# Side-chain edits in a minibinder against an Agrobacterium toxin

The starting design was a helical minibinder of 81 residues that had no well-defined position on its target when the two were modelled together. The target was the toxin component of an Agrobacterium toxin-antitoxin system, or possibly one domain of it.

Target sequence: MTWKIEYHSDFRTKVADIDPSLRHRIRSFLHEQVAALDDPRKIGANLGNYWRYWESGLRFICDIQDQKRSILVIEIGHLPKKSIAEP

Starting binder sequence: NGLTPAQEERLLLKLIARLDELMTVARMDHDAGKLSRAGLAQRSKEAAAEVRQIGKKLGFTERALRVLDNVAELFKKQIMQ

Computed backbone of the complex, before any changes:
Amino acid sequence: MTWKIEYHSDFRTKVADIDPSLRHRIRSFLHEQVAALDDPRKIGANLGNYWRYWESGLRFICDIQDQKRSILVIEIGHLPKKSIAEP
Amino acid sequence: NGLTPAQEERLLLKLIARLDELMTVARMDHDAGKLSRAGLAQRSKEAAAEVRQIGKKLGFTERALRVLDNVAELFKKQIMQ
């Protein structure tokens, strides 16, 4: 069964800063790869009650809602980068 | 304090993401030979304390602070492998 992908309202603000082709790859990743998995946790990293996915230089944090069989995307961030060389 | 449950949940997520970032950077420094294993453990302890202190200043409930503590312990185990 395919999982339903849902987006937190704050997701739209972050997506607006992403170029369209990257945004398309991200949506394809979530709707075609993650949602198609029997167990979406299989390719994710556990962050306590949440799950992280990495794709195209971005980090996604999701709430996997088994009761609704839905995956709520609740945070999108950039990969960590080391820029602490400056005081 | 004044946080609604929805506001608290959103801020908790941001702090979990920050914690993940801090722990990931520490692990990257360790893997690159810039940080000893003892230094990695200390850095993870400092990251957990920083995020918890931010949660307290934001007015998190005890339940939300416990979630942060539990996630921090999970992350420590993951990066110390």

All structures and effects on binding described here were computed rather than measured, with each outcome judged from how a structure prediction model rated the interface. Every variant was built on, and compared with, the best design up to that point, called the baseline.

## 1. K14Y and E21V

The variant combining K14Y and E21V ranked worse than the starting design. Both edits lay in binder helix 1 and exchanged a charged side chain for a more hydrophobic one. Neither design could be placed reliably on the target, so contacts could not explain the difference.

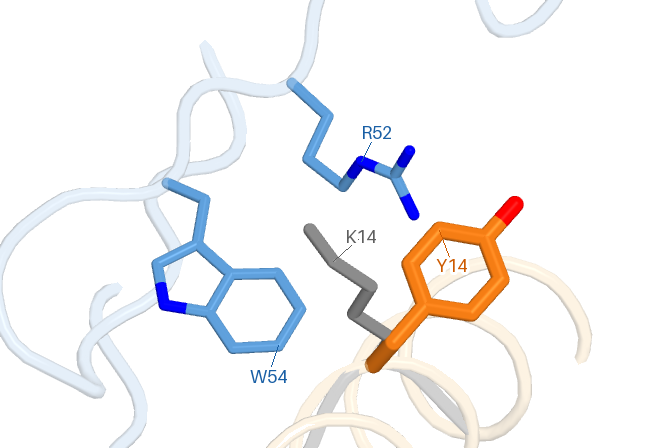
K14Y near target R52 and W54, with the old binder laid onto the new pose; old side chains are gray, new ones orange and target residues blue. Only one of the repeated predictions is pictured each time, with dashes for its possible hydrogen bonds; the text counts only contacts that most of the models share.

## 2. V25L

V25L was predicted to impair binding. Leucine added one carbon to a hydrophobic side chain in helix 1, but the binder's position remained uncertain and no structural cause could be assigned.

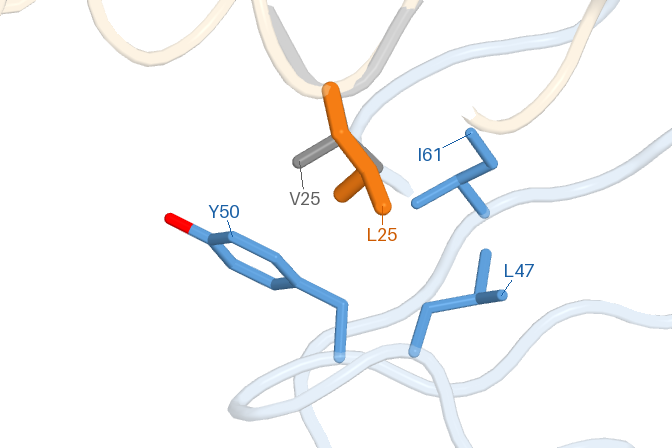
V25L with target L47, Y50 and I61, the old binder laid onto the new pose.

## 3. E21L

E21L was inferior by the score, and the starting design remained the baseline. The model again found no settled arrangement. Because this edit stood alone, it suggested that binder position 21 preferred an acid to a hydrophobic side chain.

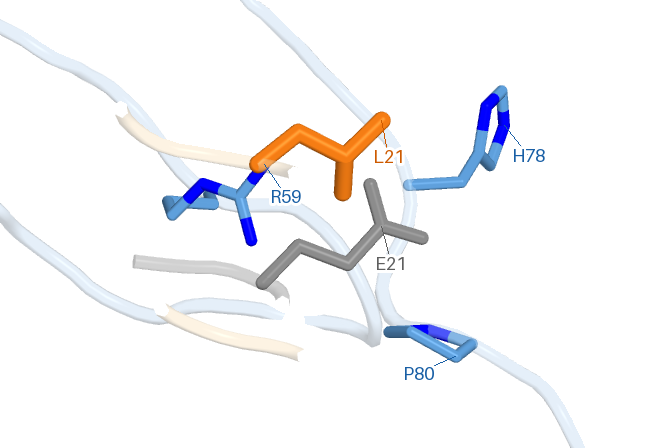
E21L with target R59, H78 and P80.

## 4. E21D and V67R

Together, E21D and V67R were predicted to improve binding, and the variant became the baseline. The binder now took up a definite position, with its D21 forming a salt bridge to R59 on a target strand. Aspartate keeps the charge of glutamate on a shorter, less flexible side chain, which may have suited this pairing. Binder R67, in helix 3, only grazed target N49 and Y50. The salt bridge offered the more obvious explanation, but neither edit was tested alone.

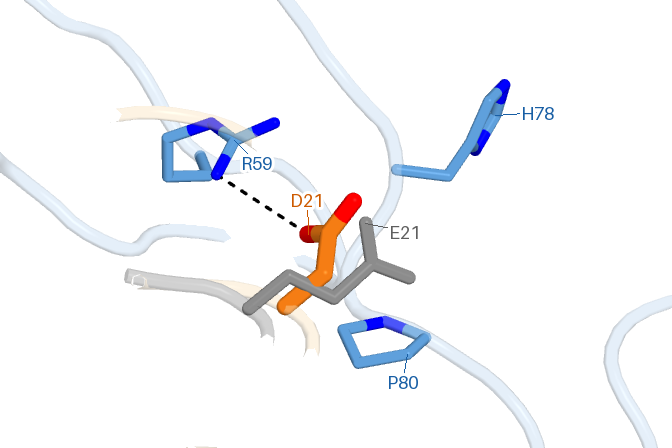
E21D beside target R59, H78 and P80.

## 5. D20E and R67T

The pairing of D20E with R67T was computed to be strongly unfavorable. In the baseline, binder D20 formed salt bridges with target R52 and R59, while binder R67 lay at the fringe of the interface. The variant lost its defined placement. The longer glutamate may have carried its charge out of position, although the loss of the binder's arginine could also have mattered.

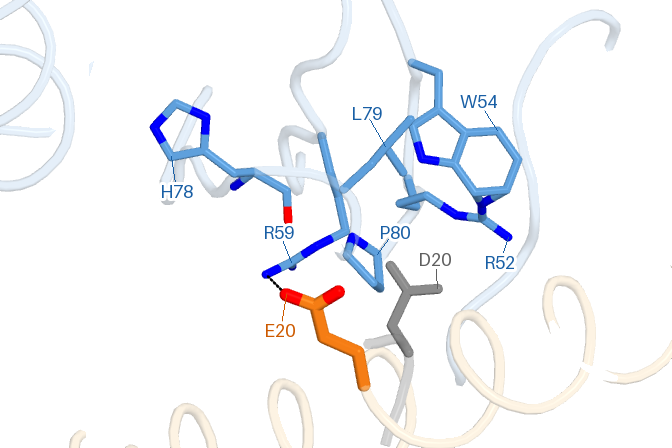
D20E among target R52, W54, R59, H78, L79 and P80.

## 6. D20G and F75H

With D20G and F75H, the design ranked far worse and no longer docked convincingly. Glycine removed the acid that had bridged target R52 and R59, and it also tends to destabilize helices. In helix 3, the more polar histidine replaced a phenyl ring that had rested against target L47 and R52. Either change could have been responsible.

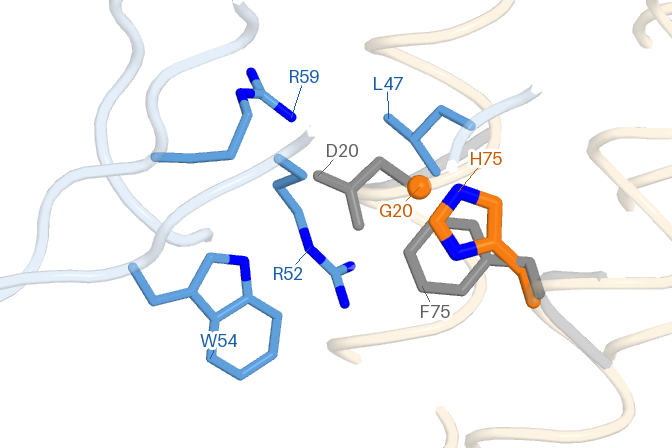
F75H and D20G with target L47, R52, W54 and R59, the variant laid onto the earlier pose.

## 7. L13V

L13V was predicted to be beneficial and was carried forward. In helix 1, leucine had lain against target Y50, I61, I74 and E75, and valine kept all of these partners except I61. Since this was the only edit, the gain belonged to it. The smaller side chain perhaps let the helix sit more comfortably against the target's strands.

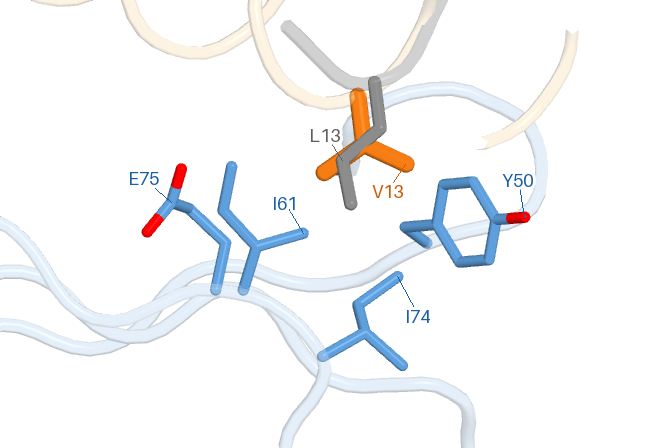
L13V against target Y50, I61, I74 and E75.

## 8. A17D and R67L

A17D with R67L was predicted to be highly deleterious, and the binder's position became uncertain. Binder A17 had made glancing contact with target R59, I61 and E75. An aspartate there would bring a negative charge near the target's hydrophobic I61 and acidic E75, a plausible cost despite the neighboring arginine. R67L also removed a charge near target N49 and Y50, so the cause remained ambiguous.

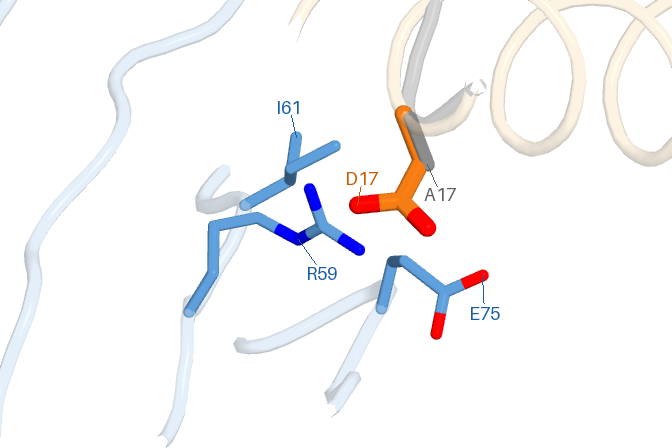
A17D with target R59, I61 and E75, the variant laid onto the earlier pose.

## 9. I16W and T24F

The variant carrying I16W and T24F was far inferior by the score. Binder I16 had only brushed target L47, Y50 and I61, whereas tryptophan pressed against L47 and Y50. Binder T24 had rested on target P80, and phenylalanine reached W54 and L79 as well. Elsewhere, binder D20 gained packing against target R59, and binder Q78 a hydrogen bond to target R52. These added contacts did not explain the decline, though two bulky rings on helix 1 may have strained the fit.

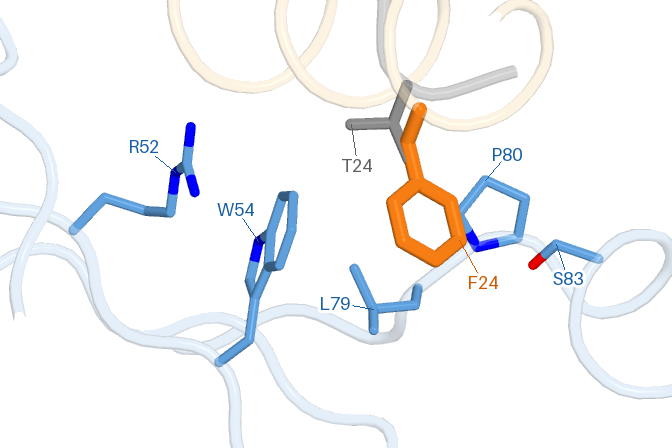
T24F among target R52, W54, L79, P80 and S83.

## 10. D20L and L74F

D20L and L74F together were predicted to impair binding severely. Leucine at binder position 20 met target L47 and I61 but gave up the salt bridges to R52 and R59. In helix 3, F74 kept the contact with target L47 and added G48, while binder R67 gained a hydrogen bond to target Y50. One reading was that these gains could not compensate for depriving the target arginines of a polar partner, although the larger residue at 74 may have contributed.

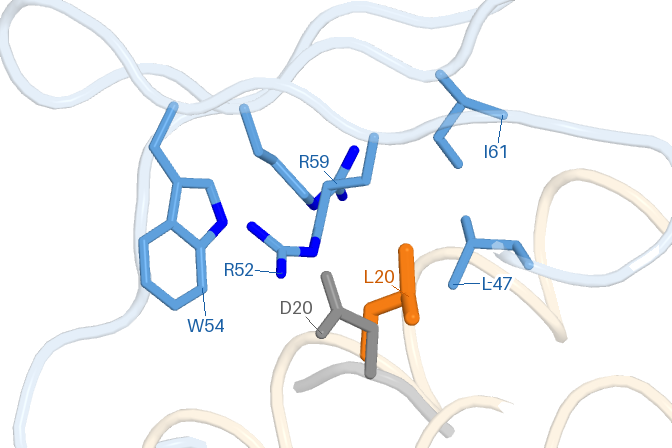
D20L with target L47, R52, W54, R59 and I61.

## 11. V13K and D21L

Combining V13K with D21L gave a variant that ranked far worse and had no dependable binding geometry. Lysine put a long, charged side chain where valine had fitted against target Y50, I74 and E75. Leucine removed an acid that had paired with target R59 and leaned on P80. Each edit plausibly mismatched the chemistry of its site.

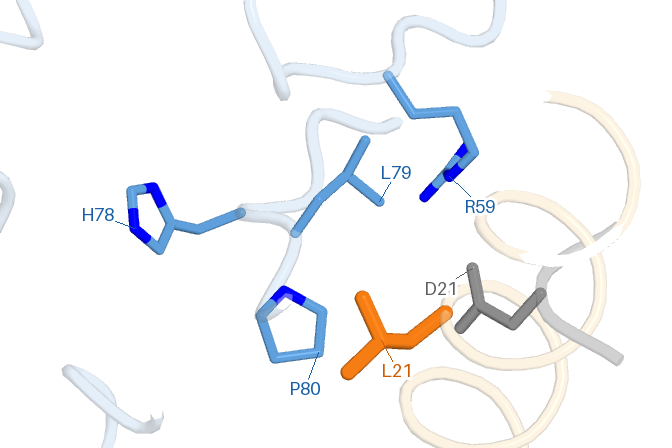
D21L near target R59, H78, L79 and P80.

## 12. D20T and L74I

D20T with L74I was computed to be favorable, and both edits entered the baseline. Threonine surrendered the salt bridges of binder D20, but it hydrogen-bonded to target R52 and nestled against both that residue and L47. Binder I74 only skimmed target N46 and G48, where leucine had rested on L47.

Neighboring residues adjusted too. Binder D21 added a salt bridge to target R52, and binder T24 gained a hydrogen bond to the same arginine while shifting from target P80 to L79. With both a hydroxyl and a methyl group, T20 may have suited this partly polar, partly hydrophobic site, though its effect was not separated from that of L74I.

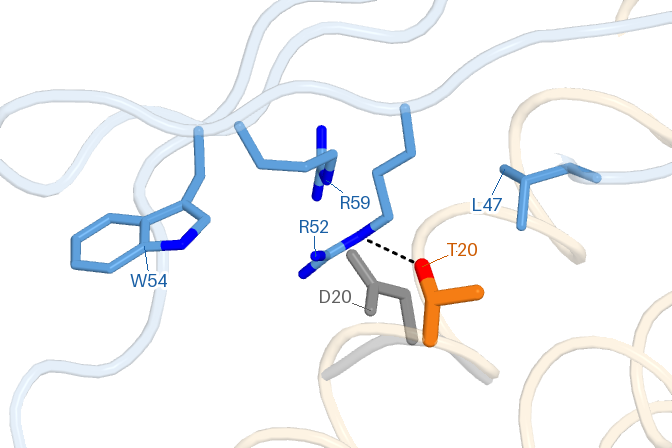
D20T beside target L47, R52, W54 and R59.

## 13. A17W and M28Q

A large loss of binding was predicted for A17W with M28Q. Tryptophan spread across target R59, I61, E75, I76 and G77, while glutamine traded the methionine's packing against target L79 for faint contact with P80, K82 and S83. Binder I16 gained packing against target Y50, but binder T20 and D21 both lost their hold on target R52, with T20 bonding to R59 instead. The large ring may have displaced helix 1, and the lost methionine contact may have added to the cost.

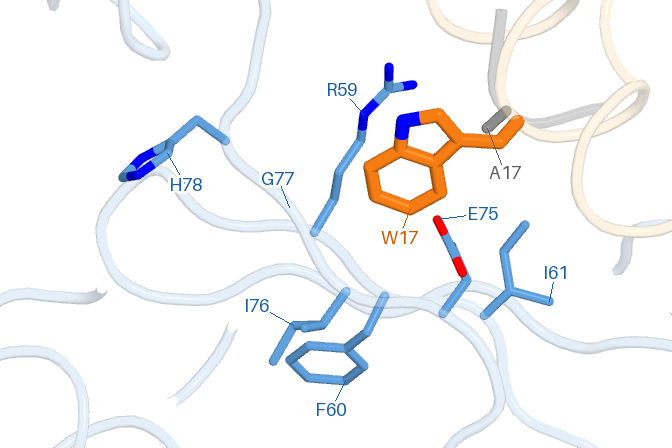
A17W with target R59, F60, I61, E75, I76, G77 and H78.

## 14. K14R and D29L

The K14R and D29L variant ranked worse. Binder K14 had formed a salt bridge with target E75, whereas arginine ended up near the target's own K14, a like charge. Leucine at binder position 29 exchanged a hydrogen bond to target S83 for marginal contact with I84. Either loss could have counted, and conserving a charge had not conserved its interaction.

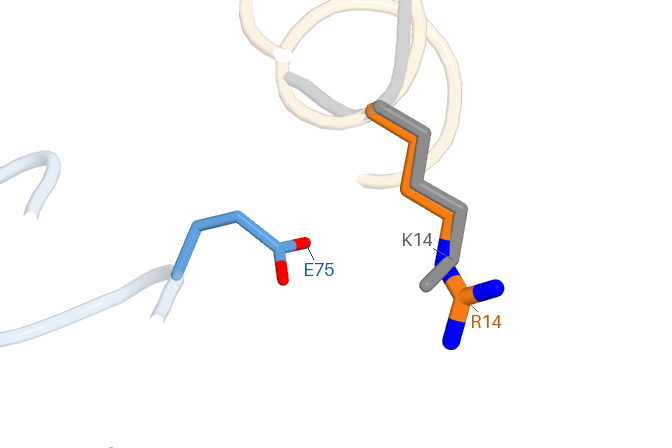
K14R with target E75.

## 15. F75I

F75I was predicted to be neutral and was not retained. Isoleucine kept the contact with target L47 but not that with R52. Also lost were the packing of binder T20 against target L47, the salt bridge from binder D21 to target R52, and the hydrogen bond from binder D29 to target S83. Neither these interactions nor the aromatic ring appeared essential in this setting.

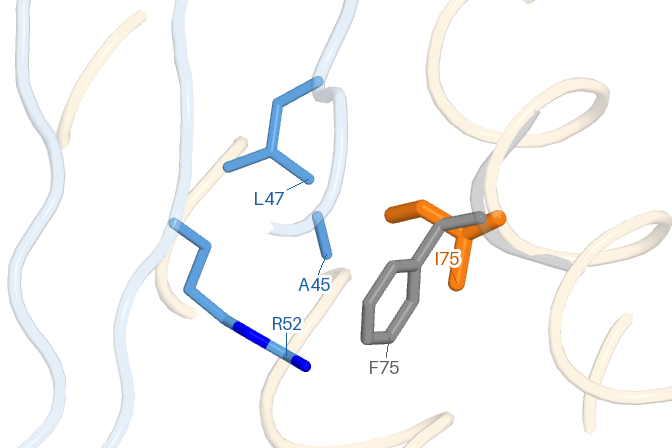
F75I near target A45, L47 and R52.

## 16. R10M and D21R

R10M with D21R was computed to be very unfavorable, leaving the binder without a clear placement. Binder R10 had formed salt bridges with target D10 and E75, lain against H8 and D10, and hydrogen-bonded to the backbone of I74. Methionine could not reproduce those polar interactions. D21R, meanwhile, reversed the charge facing target R52 and R59. Both edits probably undermined the electrostatic match.

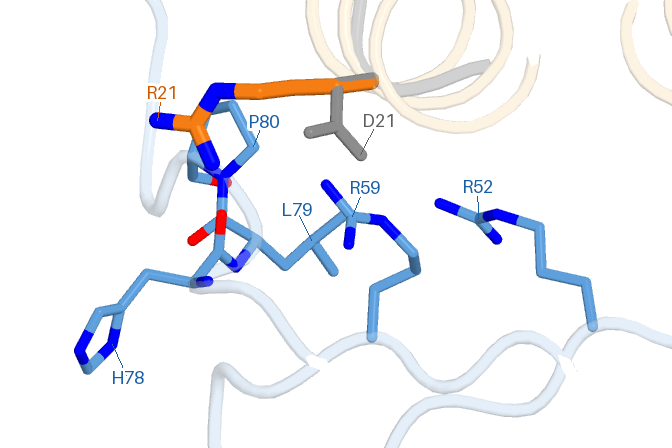
D21R with target R52, R59, H78, L79 and P80, the variant laid onto the earlier pose.

## 17. R27K and H30F

R27K and H30F left the ranking about the same, and the baseline was kept. Neither of these helix 1 positions engaged the target consistently before or after editing, which probably explained the tolerance.

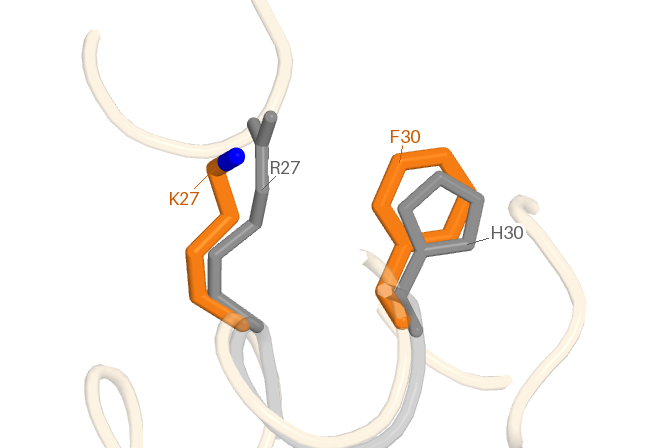
R27K and H30F, with no target residue close enough to be drawn.

## 18. A17Q

On its own, A17Q was predicted to be strongly deleterious. Alanine had made only light contact with target R59, I61 and E75, yet glutamine left the model unable to seat the binder reliably. Together with the aspartate and tryptophan variants, this suggested that binder position 17 had little room for a larger side chain.

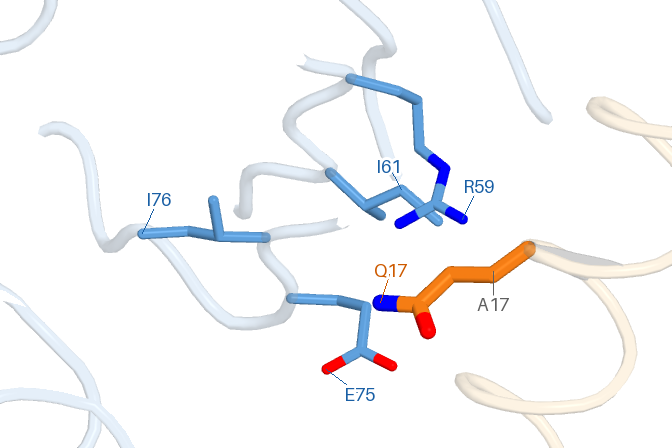
A17Q with target R59, I61, E75 and I76, the variant laid onto the earlier pose.

## 19. T20G and K34L

T20G with K34L was much inferior by the score. Glycine lost the threonine's hydrogen bond and packing, retaining only a trace of contact with target R52, although binder I16 settled against target L47 and Y50. Binder K34, in a loop, had scarcely reached target S83, and leucine found no lasting partner. The edit at position 20 was therefore the likelier cause, though it was not isolated.

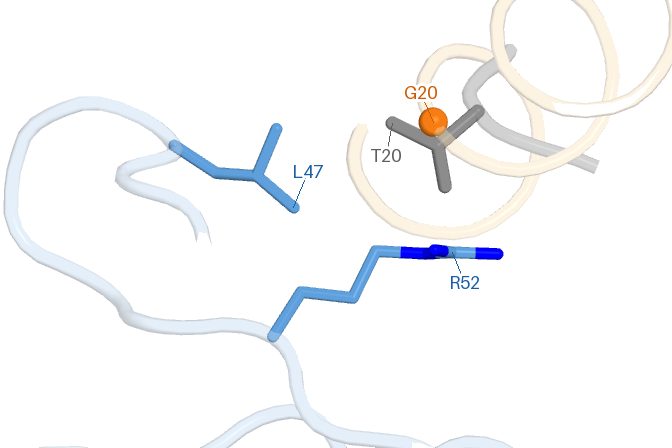
T20G beside target L47 and R52.

## The final design and what the target favors

Variant 12 was the best design overall. It carried L13V, D20T, E21D, V67R and L74I, ranked far better than the start, and had a confidently predicted interface.

Final binder sequence: NGLTPAQEERLLVKLIARLTDLMTVARMDHDAGKLSRAGLAQRSKEAAAEVRQIGKKLGFTERALRRLDNVAEIFKKQIMQ

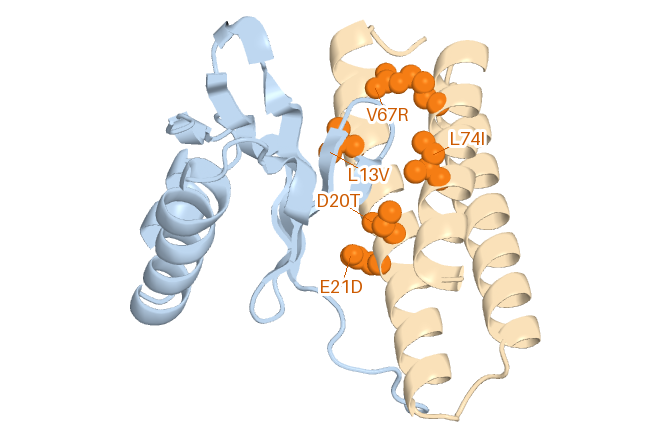
The final complex, with the target in pale blue, the binder in pale orange and side chains that differ from the start as orange spheres.

The predictions favored an interface carried mainly by binder helix 1, with charges complementary to two target patches. Basic residues at binder positions 10 and 14, arginine and lysine respectively, met the acidic patch of target D10 and E75. A short acid at 21 paired with target R52 and R59, supported by threonines at 20 and 24 that hydrogen-bonded to R52. Binder E9 and D29 added outlying hydrogen bonds to target Y50 and S83.

Between the charged patches, the favored side chains were compact and nonpolar: valine at 13 and alanine at 17. Farther along, hydrophobic binder V25 and M28 covered target loop residues P80 and L79. From helix 3, V71 and F75 covered target L47, with isoleucine tolerated at 75, while binder Q78 bonded to the backbone of target N46.

The predictions most directly disfavored enlarging binder position 17 and replacing the acid at 21 with a hydrophobic residue. On the less certain evidence of paired edits, they also argued against glycine, leucine or glutamate at 20, bulky aromatics at 16 and 24, a positive charge at 13 or 21, and removal of the arginine at 10 or 67.